# Minibinder design against a bacterial DsrE/DsrF-like protein

The starting design is a helical minibinder of 75 residues that lies against a helical patch of a bacterial DsrE/DsrF-like domain containing protein. All structures and binding changes described here are computed, not measured in the lab.

Target sequence: MNKLFVLWKTDNLIDIEQMVIPYIHHSKKMGWWDEIEVMIWGASQKVVANNFSIKVDIEAMKHDGIKFNACKSCSDNLCVSNELSALGVDVVYTGEILTDRLQSDEYKVITF

Starting binder sequence: QSAEIERLIAEAERAIAFREGDLIPRMKNLADIESRARQMYDATSDLDEKAELSAALDKIERGLYQMMADFRASN

The two are predicted to dock like this:
């Protein structure tokens, strides 16, 4: 079983629109990964909260079976927890999840 | 200025009213209109233009959230 864990940090809109979202979404649709889990971690949360085009992309990716979570500590500090929850992103404390994915032999981990 | 704002509002109303085609491209198009309206809002100091653009932004955002809800229900 091929599992990808994406730590999505970048707030660079060009990289998000041309690389981050296209790779995650396309690689799942092509069946290159059986599971993709995306952690929205840090500055990326502001972009998701404030950009309707990216919200639409997240809705489409969730529909295709991609899982999303977000760092609750970050989202509370940035005041975006409600916006992320409204998209159906799991807003949770993420330190143990991230550590588990980095130490696991089951996941390949990439940071954007 | 005012003419460009009126054209954008008409574009938004057409995009909201047009109910054919796949929801994702339609929502992406309406999100682009929202972005352009917000840039105009930030760029103008005319209070009447700001009020007109604010009303347009509210309508666009309601349309986007409705389309997202429709997408979840149909897919």
């Amino acid at each position: 079983m091929n599992k990808l864990f994406v730590l999505w940090k970048t707030d660079n809109l060009i990289d998000i629109e041309q690389m981050v979202i296209p790779y995650i979404h396309h690689s799942k649709k092509m069946g290159w990964w059986d599971e993709i889990e995306v952690m929205i971690w840090g500055a990326s949360q502001k972009v998701v909260a404030n950009n309707f085009s990216i919200k639409v992309d997240i809705e489409a990716m969730k529909h295709d079976g991609i899982k999303f979570n977000a760092c609750k500590s970050c989202s509370d500090n940035l005041c975006v927890s409600n916006e992320l929850s409204a998209l159906g992103v799991d807003v949770v404390y993420t330190g143990e999840i991230l550590t588990d994915r980095l130490q696991s032999d089951e996941y390949k981990v990439i940071t954007f | 200025q005012s003419a460009e704002i009126e054209r954008l509002i008409a574009e938004a109303e057409r995009a909201i009213a047009f109910r054919e085609g796949d929801l994702i491209p339609r929502m992406k198009n309406l999100a682009d209109i929202e972005s352009r309206a917000r840039q105009m809002y930030d760029a103008t100091s005319d209070l009447d233009e700001k009020a007109e653009l604010s009303a347009a932004l509210d309508k666009i955002e309601r349309g986007l959230y409705q389309m997202m809800a429709d997408f979840r229900a149909s897919n």

The binder meets the target through its second and third helices. From helix 2, I24, M27 and K28 rest on target V56, and K28 also makes polar contacts with target S53 and D57. Binder A31 and E34 on that helix, together with E61, L64 and Y65 on helix 3, surround target F52. Further along, binder M68 lies against target K55, while F71, R72 and the loop residue N75 cover target E59 and H63.

Each round makes substitutions in the parent sequence, meaning the best binder so far, and is compared with it.

## Round 1: L64A

L64A is predicted to weaken binding greatly. In the parent, this helix 3 leucine sits against target F52, and the variant has no reliable bound pose. Alanine probably leaves a gap where the aromatic ring had a hydrophobic partner.

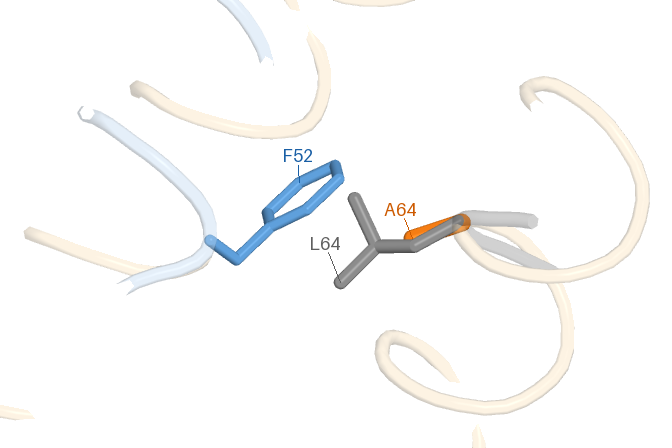
Close-up of L64A with target F52, showing the old side chain in gray, the new one in orange and the target in blue. Throughout, dashed lines are the polar contacts of just the one model drawn; the description keeps to bonds found in a majority of the models.

## Round 2: L64K/F71H

The L64K/F71H variant is expected to be a much weaker binder, and its position on the target is uncertain. Lysine brings a charge to the nonpolar contact with target F52, while histidine replaces a phenylalanine that covers target E59 and H63. Either could be responsible.

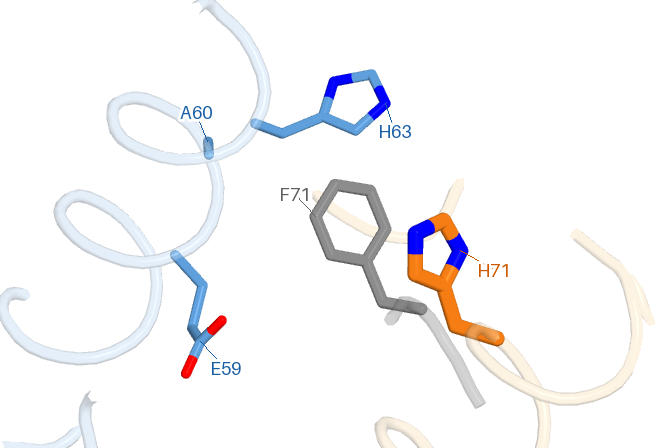
F71H with target E59, A60 and H63, the variant laid onto the parent's pose.

## Round 3: K28N

With K28N, the modelled interaction gets far weaker. The lysine on helix 2 hydrogen-bonds to target S53, leans on V56 and forms a salt bridge with D57. Asparagine is short and neutral, so it is unlikely to do all three jobs, and no dependable complex emerges.

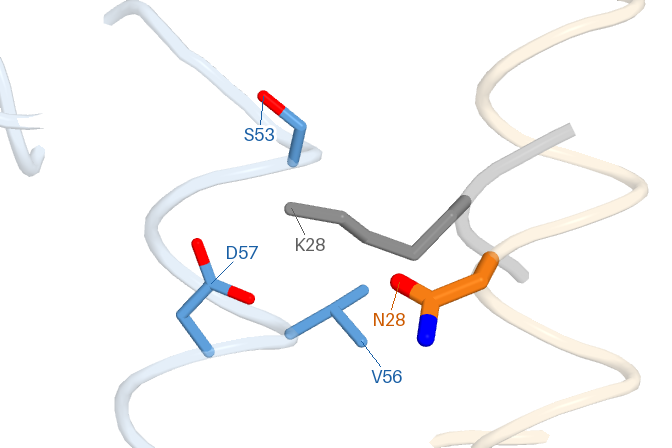
K28N with target S53, V56 and D57.

## Round 4: A31N

A31N is predicted to be very harmful. The alanine fits against target F52 and S53, whereas the variant cannot be placed with confidence. A larger, polar side chain probably crowds this close approach of helix 2.

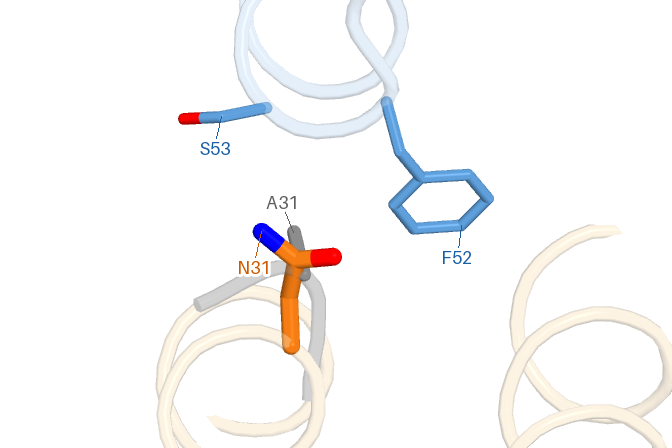
A31N beside target F52 and S53.

## Round 5: E61A/R72L

E61A/R72L is predicted to weaken binding sharply, leaving no trustworthy pose. Alanine trims away most of a side chain that touches target F52, and leucine cannot make the arginine's salt bridge with target E59. The cost cannot be divided between these two helix 3 substitutions.

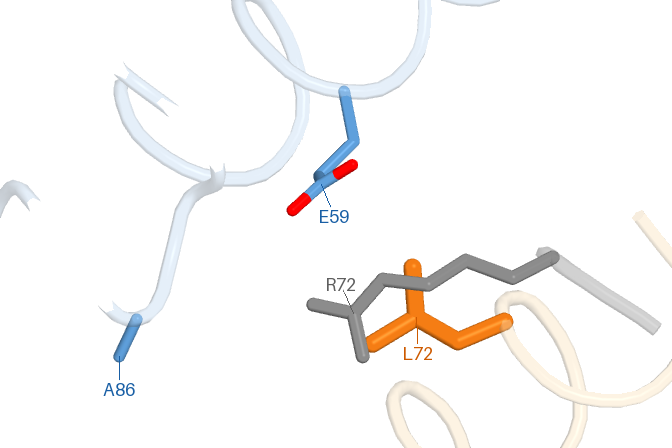
R72L with target E59 and A86.

## Round 6: M27F

M27F is expected to give a far weaker binder. The methionine on helix 2 contacts target V56, and with phenylalanine the bound arrangement becomes uncertain. Both are hydrophobic, so shape is the likelier problem: a rigid ring may not fit where a flexible chain does.

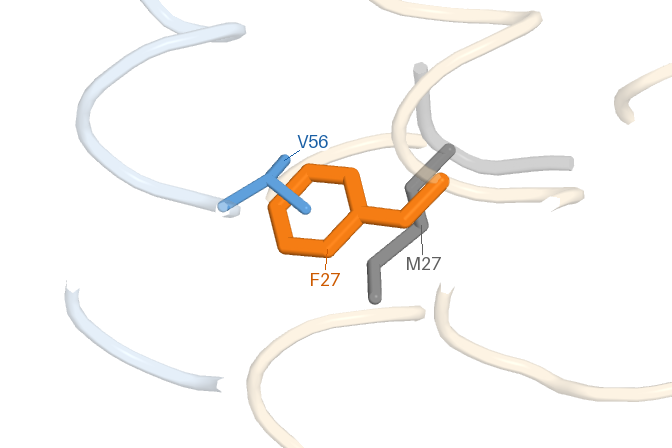
M27F next to target V56.

## Round 7: M68F

M68F is predicted to strengthen binding. The methionine on helix 3 touches only target K55, while phenylalanine reaches F52, K55, V56 and E59. The ring seems to fill space in the middle of the site, meeting two hydrophobic residues and the carbon stems of two charged ones. M68F is carried forward into the parent sequence.

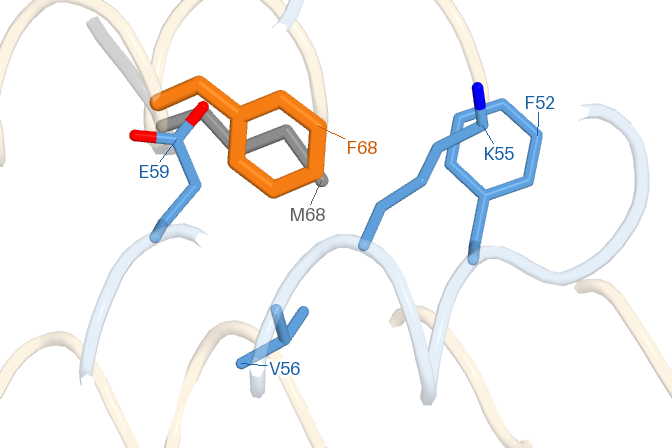
M68F with target F52, K55, V56 and E59.

## Round 8: R38I/E61Y

The modelled interaction gets weaker with R38I/E61Y. Position 38, on helix 2, makes no lasting contact with the target as either residue. Y61 touches target F52 as the glutamate does, but binder E34 loses its contact with that ring. The bulky tyrosine may disturb the packing there, although R38I could also contribute indirectly.

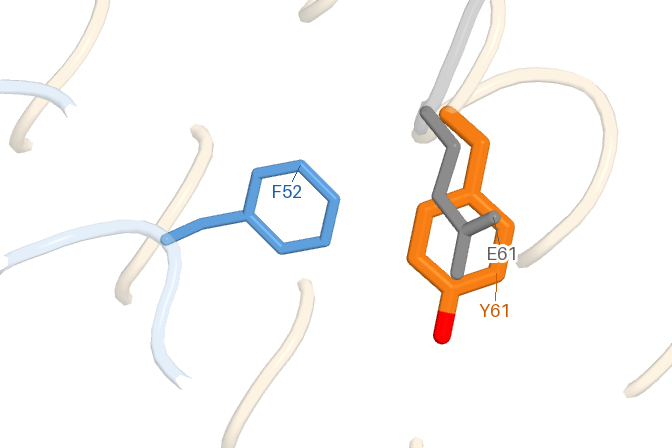
E61Y beside target F52.

## Round 9: E34K/E61M

E34K/E61M is predicted to be strongly harmful. Both new side chains still touch target F52, so the contacts do not explain the drop. The pair does remove two negative charges and add a positive one, which may matter at the rim of the site.

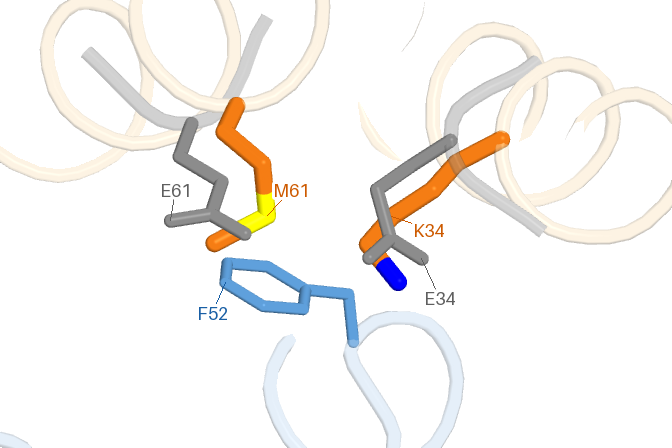
E34K and E61M around target F52.

## Round 10: Y65W/R72Y

Y65W/R72Y is expected to be a much weaker binder. In the current parent, Y65 rests on target F52 and hydrogen-bonds to E83, while R72 pairs with target E59 and hydrogen-bonds to the backbone of A86. W65 touches target F52, K55 and A86 but lacks the hydrogen bond, and Y72 only grazes target K62. Binder F68 also loses contact with E59. The wider tryptophan contact apparently cannot offset the lost polar interactions.

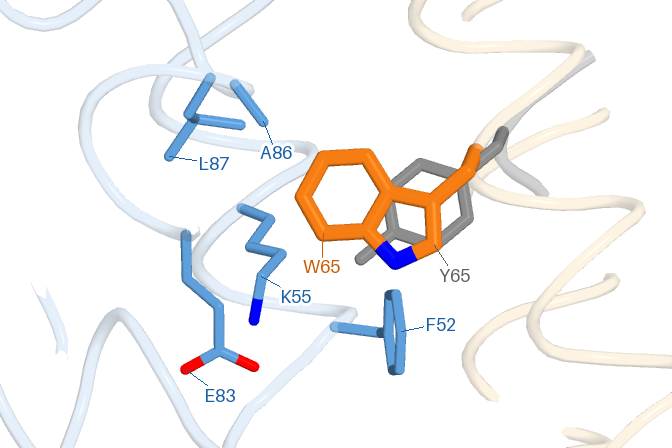
Y65W with target F52, K55, E83, A86 and L87.

## Round 11: E34L

E34L is predicted to weaken binding. Leucine contacts target F52 just as glutamate does, so the contacts offer no clear cause. Making this helix 2 position hydrophobic brings no modelled benefit, despite its aromatic neighbour.

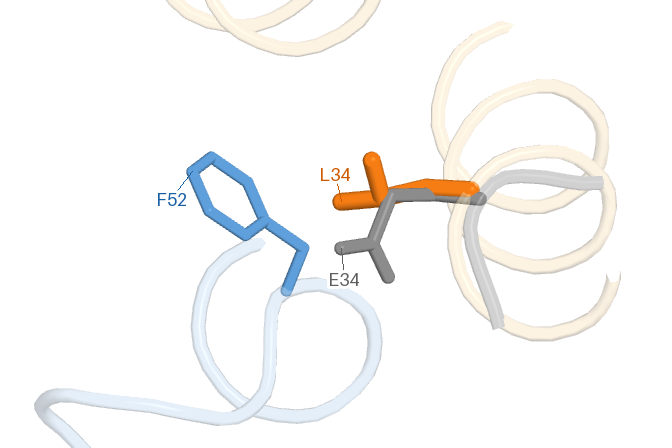
E34L next to target F52.

## Round 12: E34K

With E34K alone, the modelled interaction gets much weaker, so this substitution could account for the round 9 result without E61M. The lysine still touches target F52, but binder E61 now lies close to target E83. Repulsion between these acidic side chains may be part of the cost.

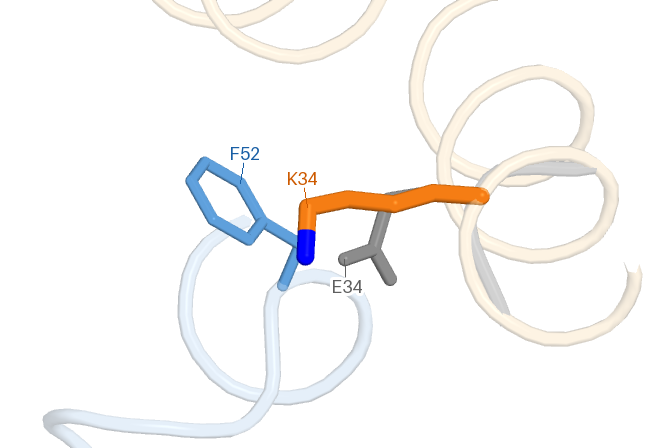
E34K next to target F52.

## Round 13: A3P/L23W

A3P/L23W is predicted to be helpful. Neither position 3 on helix 1 nor position 23 on helix 2 holds a steady contact with the target, before or after. The one added feature is that binder R72 comes near target K62, a like charge, so the contacts do not explain the gain. An indirect effect on the binder's fold is possible, and neither substitution can be credited alone. Both join M68F in the parent sequence.

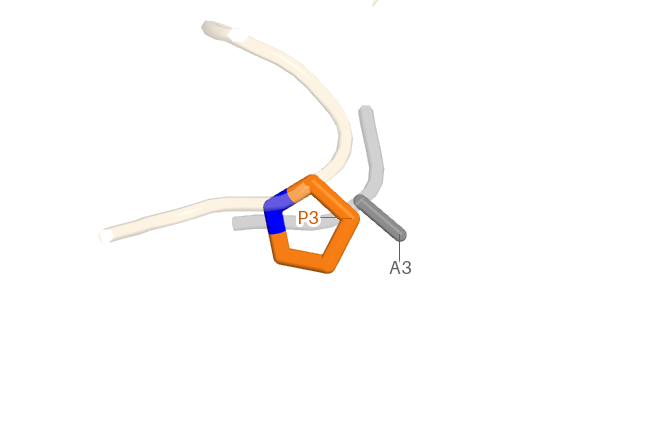
A3P, with no target residue close enough to be drawn.

## Round 14: E61D/R72W

E61D/R72W is expected to be a far weaker binder, with no convincing pose on the target. Aspartate keeps the charge at position 61 but has less reach toward target F52. Tryptophan cannot reproduce the arginine's salt bridge with target E59 and may also lose its bond to the A86 backbone. Any relief from removing a positive charge near target K62 appears insufficient.

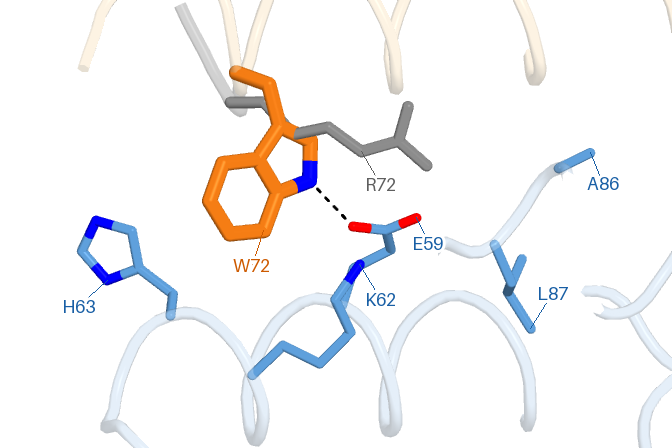
R72W with target E59, K62, H63, A86 and L87.

## Round 15: L64F/Y65F

L64F/Y65F is predicted to weaken binding substantially. F64 still touches target F52. In this parent, Y65 contacts F52 and hydrogen-bonds to target K55, but F65 keeps no stable contact. Binder F68 also loses F52, and R72 is no longer near target K62. Extra bulk at 64, the missing hydroxyl at 65, or both may displace helix 3.

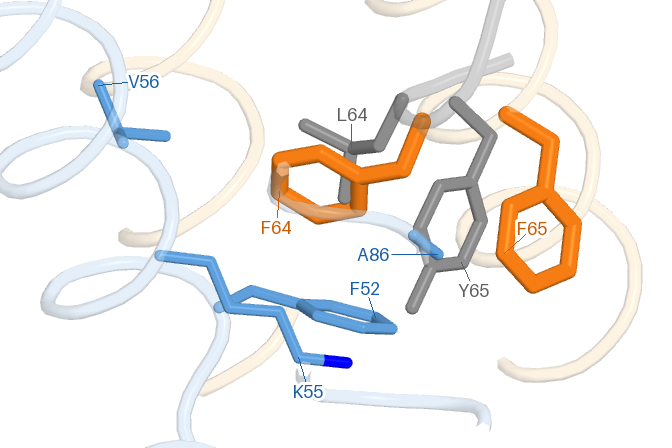
L64F and Y65F with target F52, K55, V56 and A86.

## Round 16: K28L/E34D

The modelled interaction gets far weaker with K28L/E34D. Leucine keeps the contact with target V56 but gives up the salt bridge to D57 and the hydrogen bonds to the side chain and backbone of S53. D34 still touches target F52, while binder F68 no longer does. Losing the lysine's polar contacts is a plausible cause, consistent with round 3, though E34D may add to it.

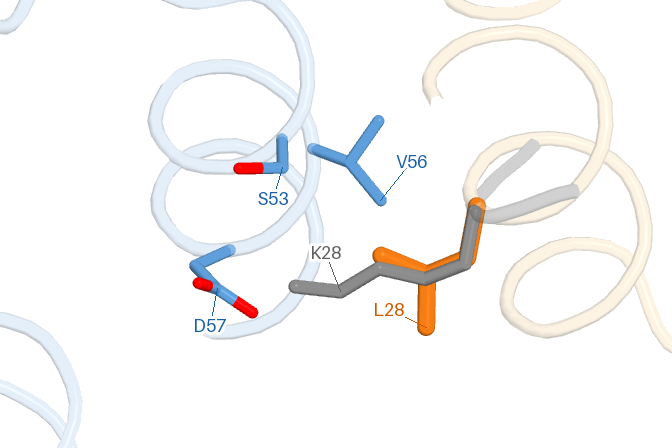
K28L with target S53, V56 and D57.

## Round 17: L64Y

L64Y is predicted to be highly harmful, and the variant has no well-defined place on the target. Tyrosine is larger and more polar than the leucine that sits against target F52. Since alanine also fares badly here, the position seems to need a hydrophobic side chain of closely matched size.

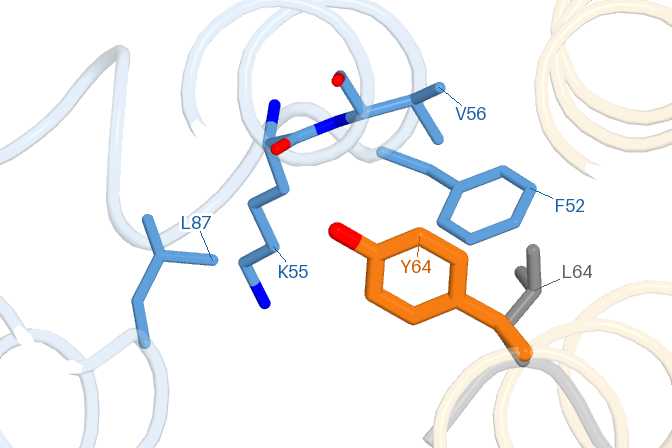
L64Y with target F52, K55, V56 and L87.

## Round 18: E34R

E34R is expected to give a weaker binder. Arginine keeps the contact with target F52, and binder F71 gains one with target A60, but binder F68 loses its contact with F52. The predicted cost is smaller than for lysine in the earlier parent and resembles that for neutral leucine. Loss of the glutamate may therefore matter more generally than the arrival of a positive charge.

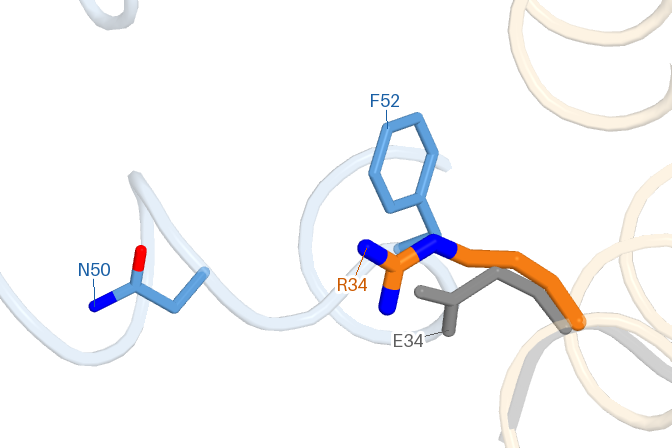
E34R with target N50 and F52.

## Round 19: I24V/K28T

I24V/K28T is predicted to weaken binding severely, and no reliable complex is obtained. Valine shortens a helix 2 side chain that covers target V56 and A60. Threonine lacks the length and charge with which lysine engages target S53 and D57. The result agrees with the other K28 variants, so the effect of I24V itself remains unknown.

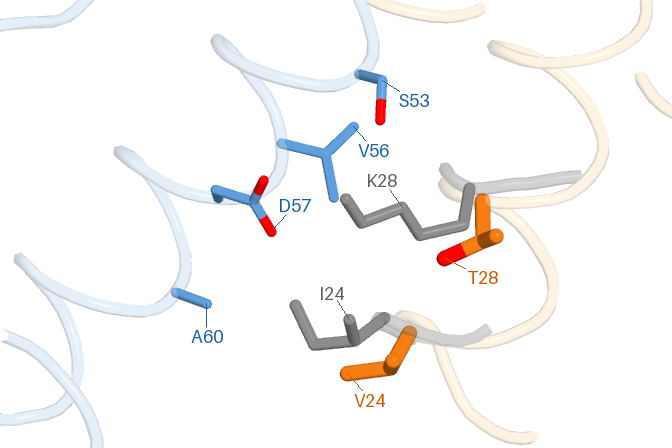
I24V and K28T with target S53, V56, D57 and A60, the variant laid onto the parent's pose.

## The best design

The best design comes from round 13 and carries A3P/L23W/M68F. It is expected to be a much stronger binder than the starting design, and its interface is modelled with confidence.

Final binder sequence: QSPEIERLIAEAERAIAFREGDWIPRMKNLADIESRARQMYDATSDLDEKAELSAALDKIERGLYQMFADFRASN

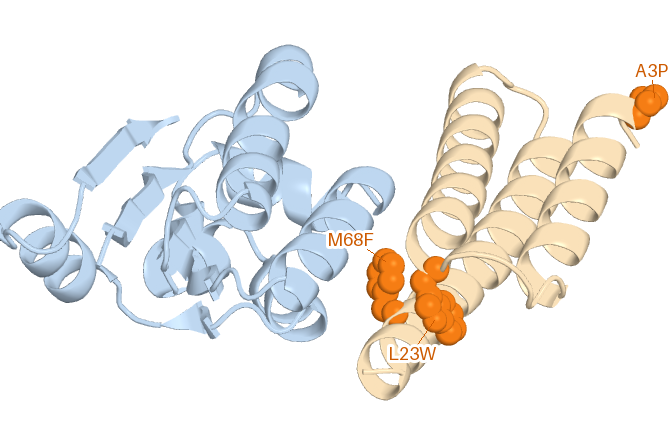
The final complex, with the target in pale blue, the binder in pale orange and the side chains that differ from the start as orange spheres.

## What this target wants from a binder

The predictions favor closely fitted packing around target F52 and V56. On the binder, that means a small alanine at 31, leucine at 64, a flexible methionine at 27 and phenylalanine at 68. Position 68 is the only place where added bulk at the interface is predicted to help on its own. Binder I24 and F71 extend the covered surface toward target A60 and H63, though neither is tested alone.

Around this core, the predictions favor long polar side chains. Binder K28 engages target S53 and D57, and every variant that replaces it fares much worse. Glutamate is preferred at 34, for reasons the contacts leave unclear. E61, Y65 and R72, the partner of target E59, also look worth keeping, but they are only changed in pairs. Away from the interface, P3 and W23 are favored together.

The changes to avoid, by these predictions, are shrinking or enlarging L64, crowding positions 27 and 31, and trading salt bridges or hydrogen bonds for hydrophobic bulk.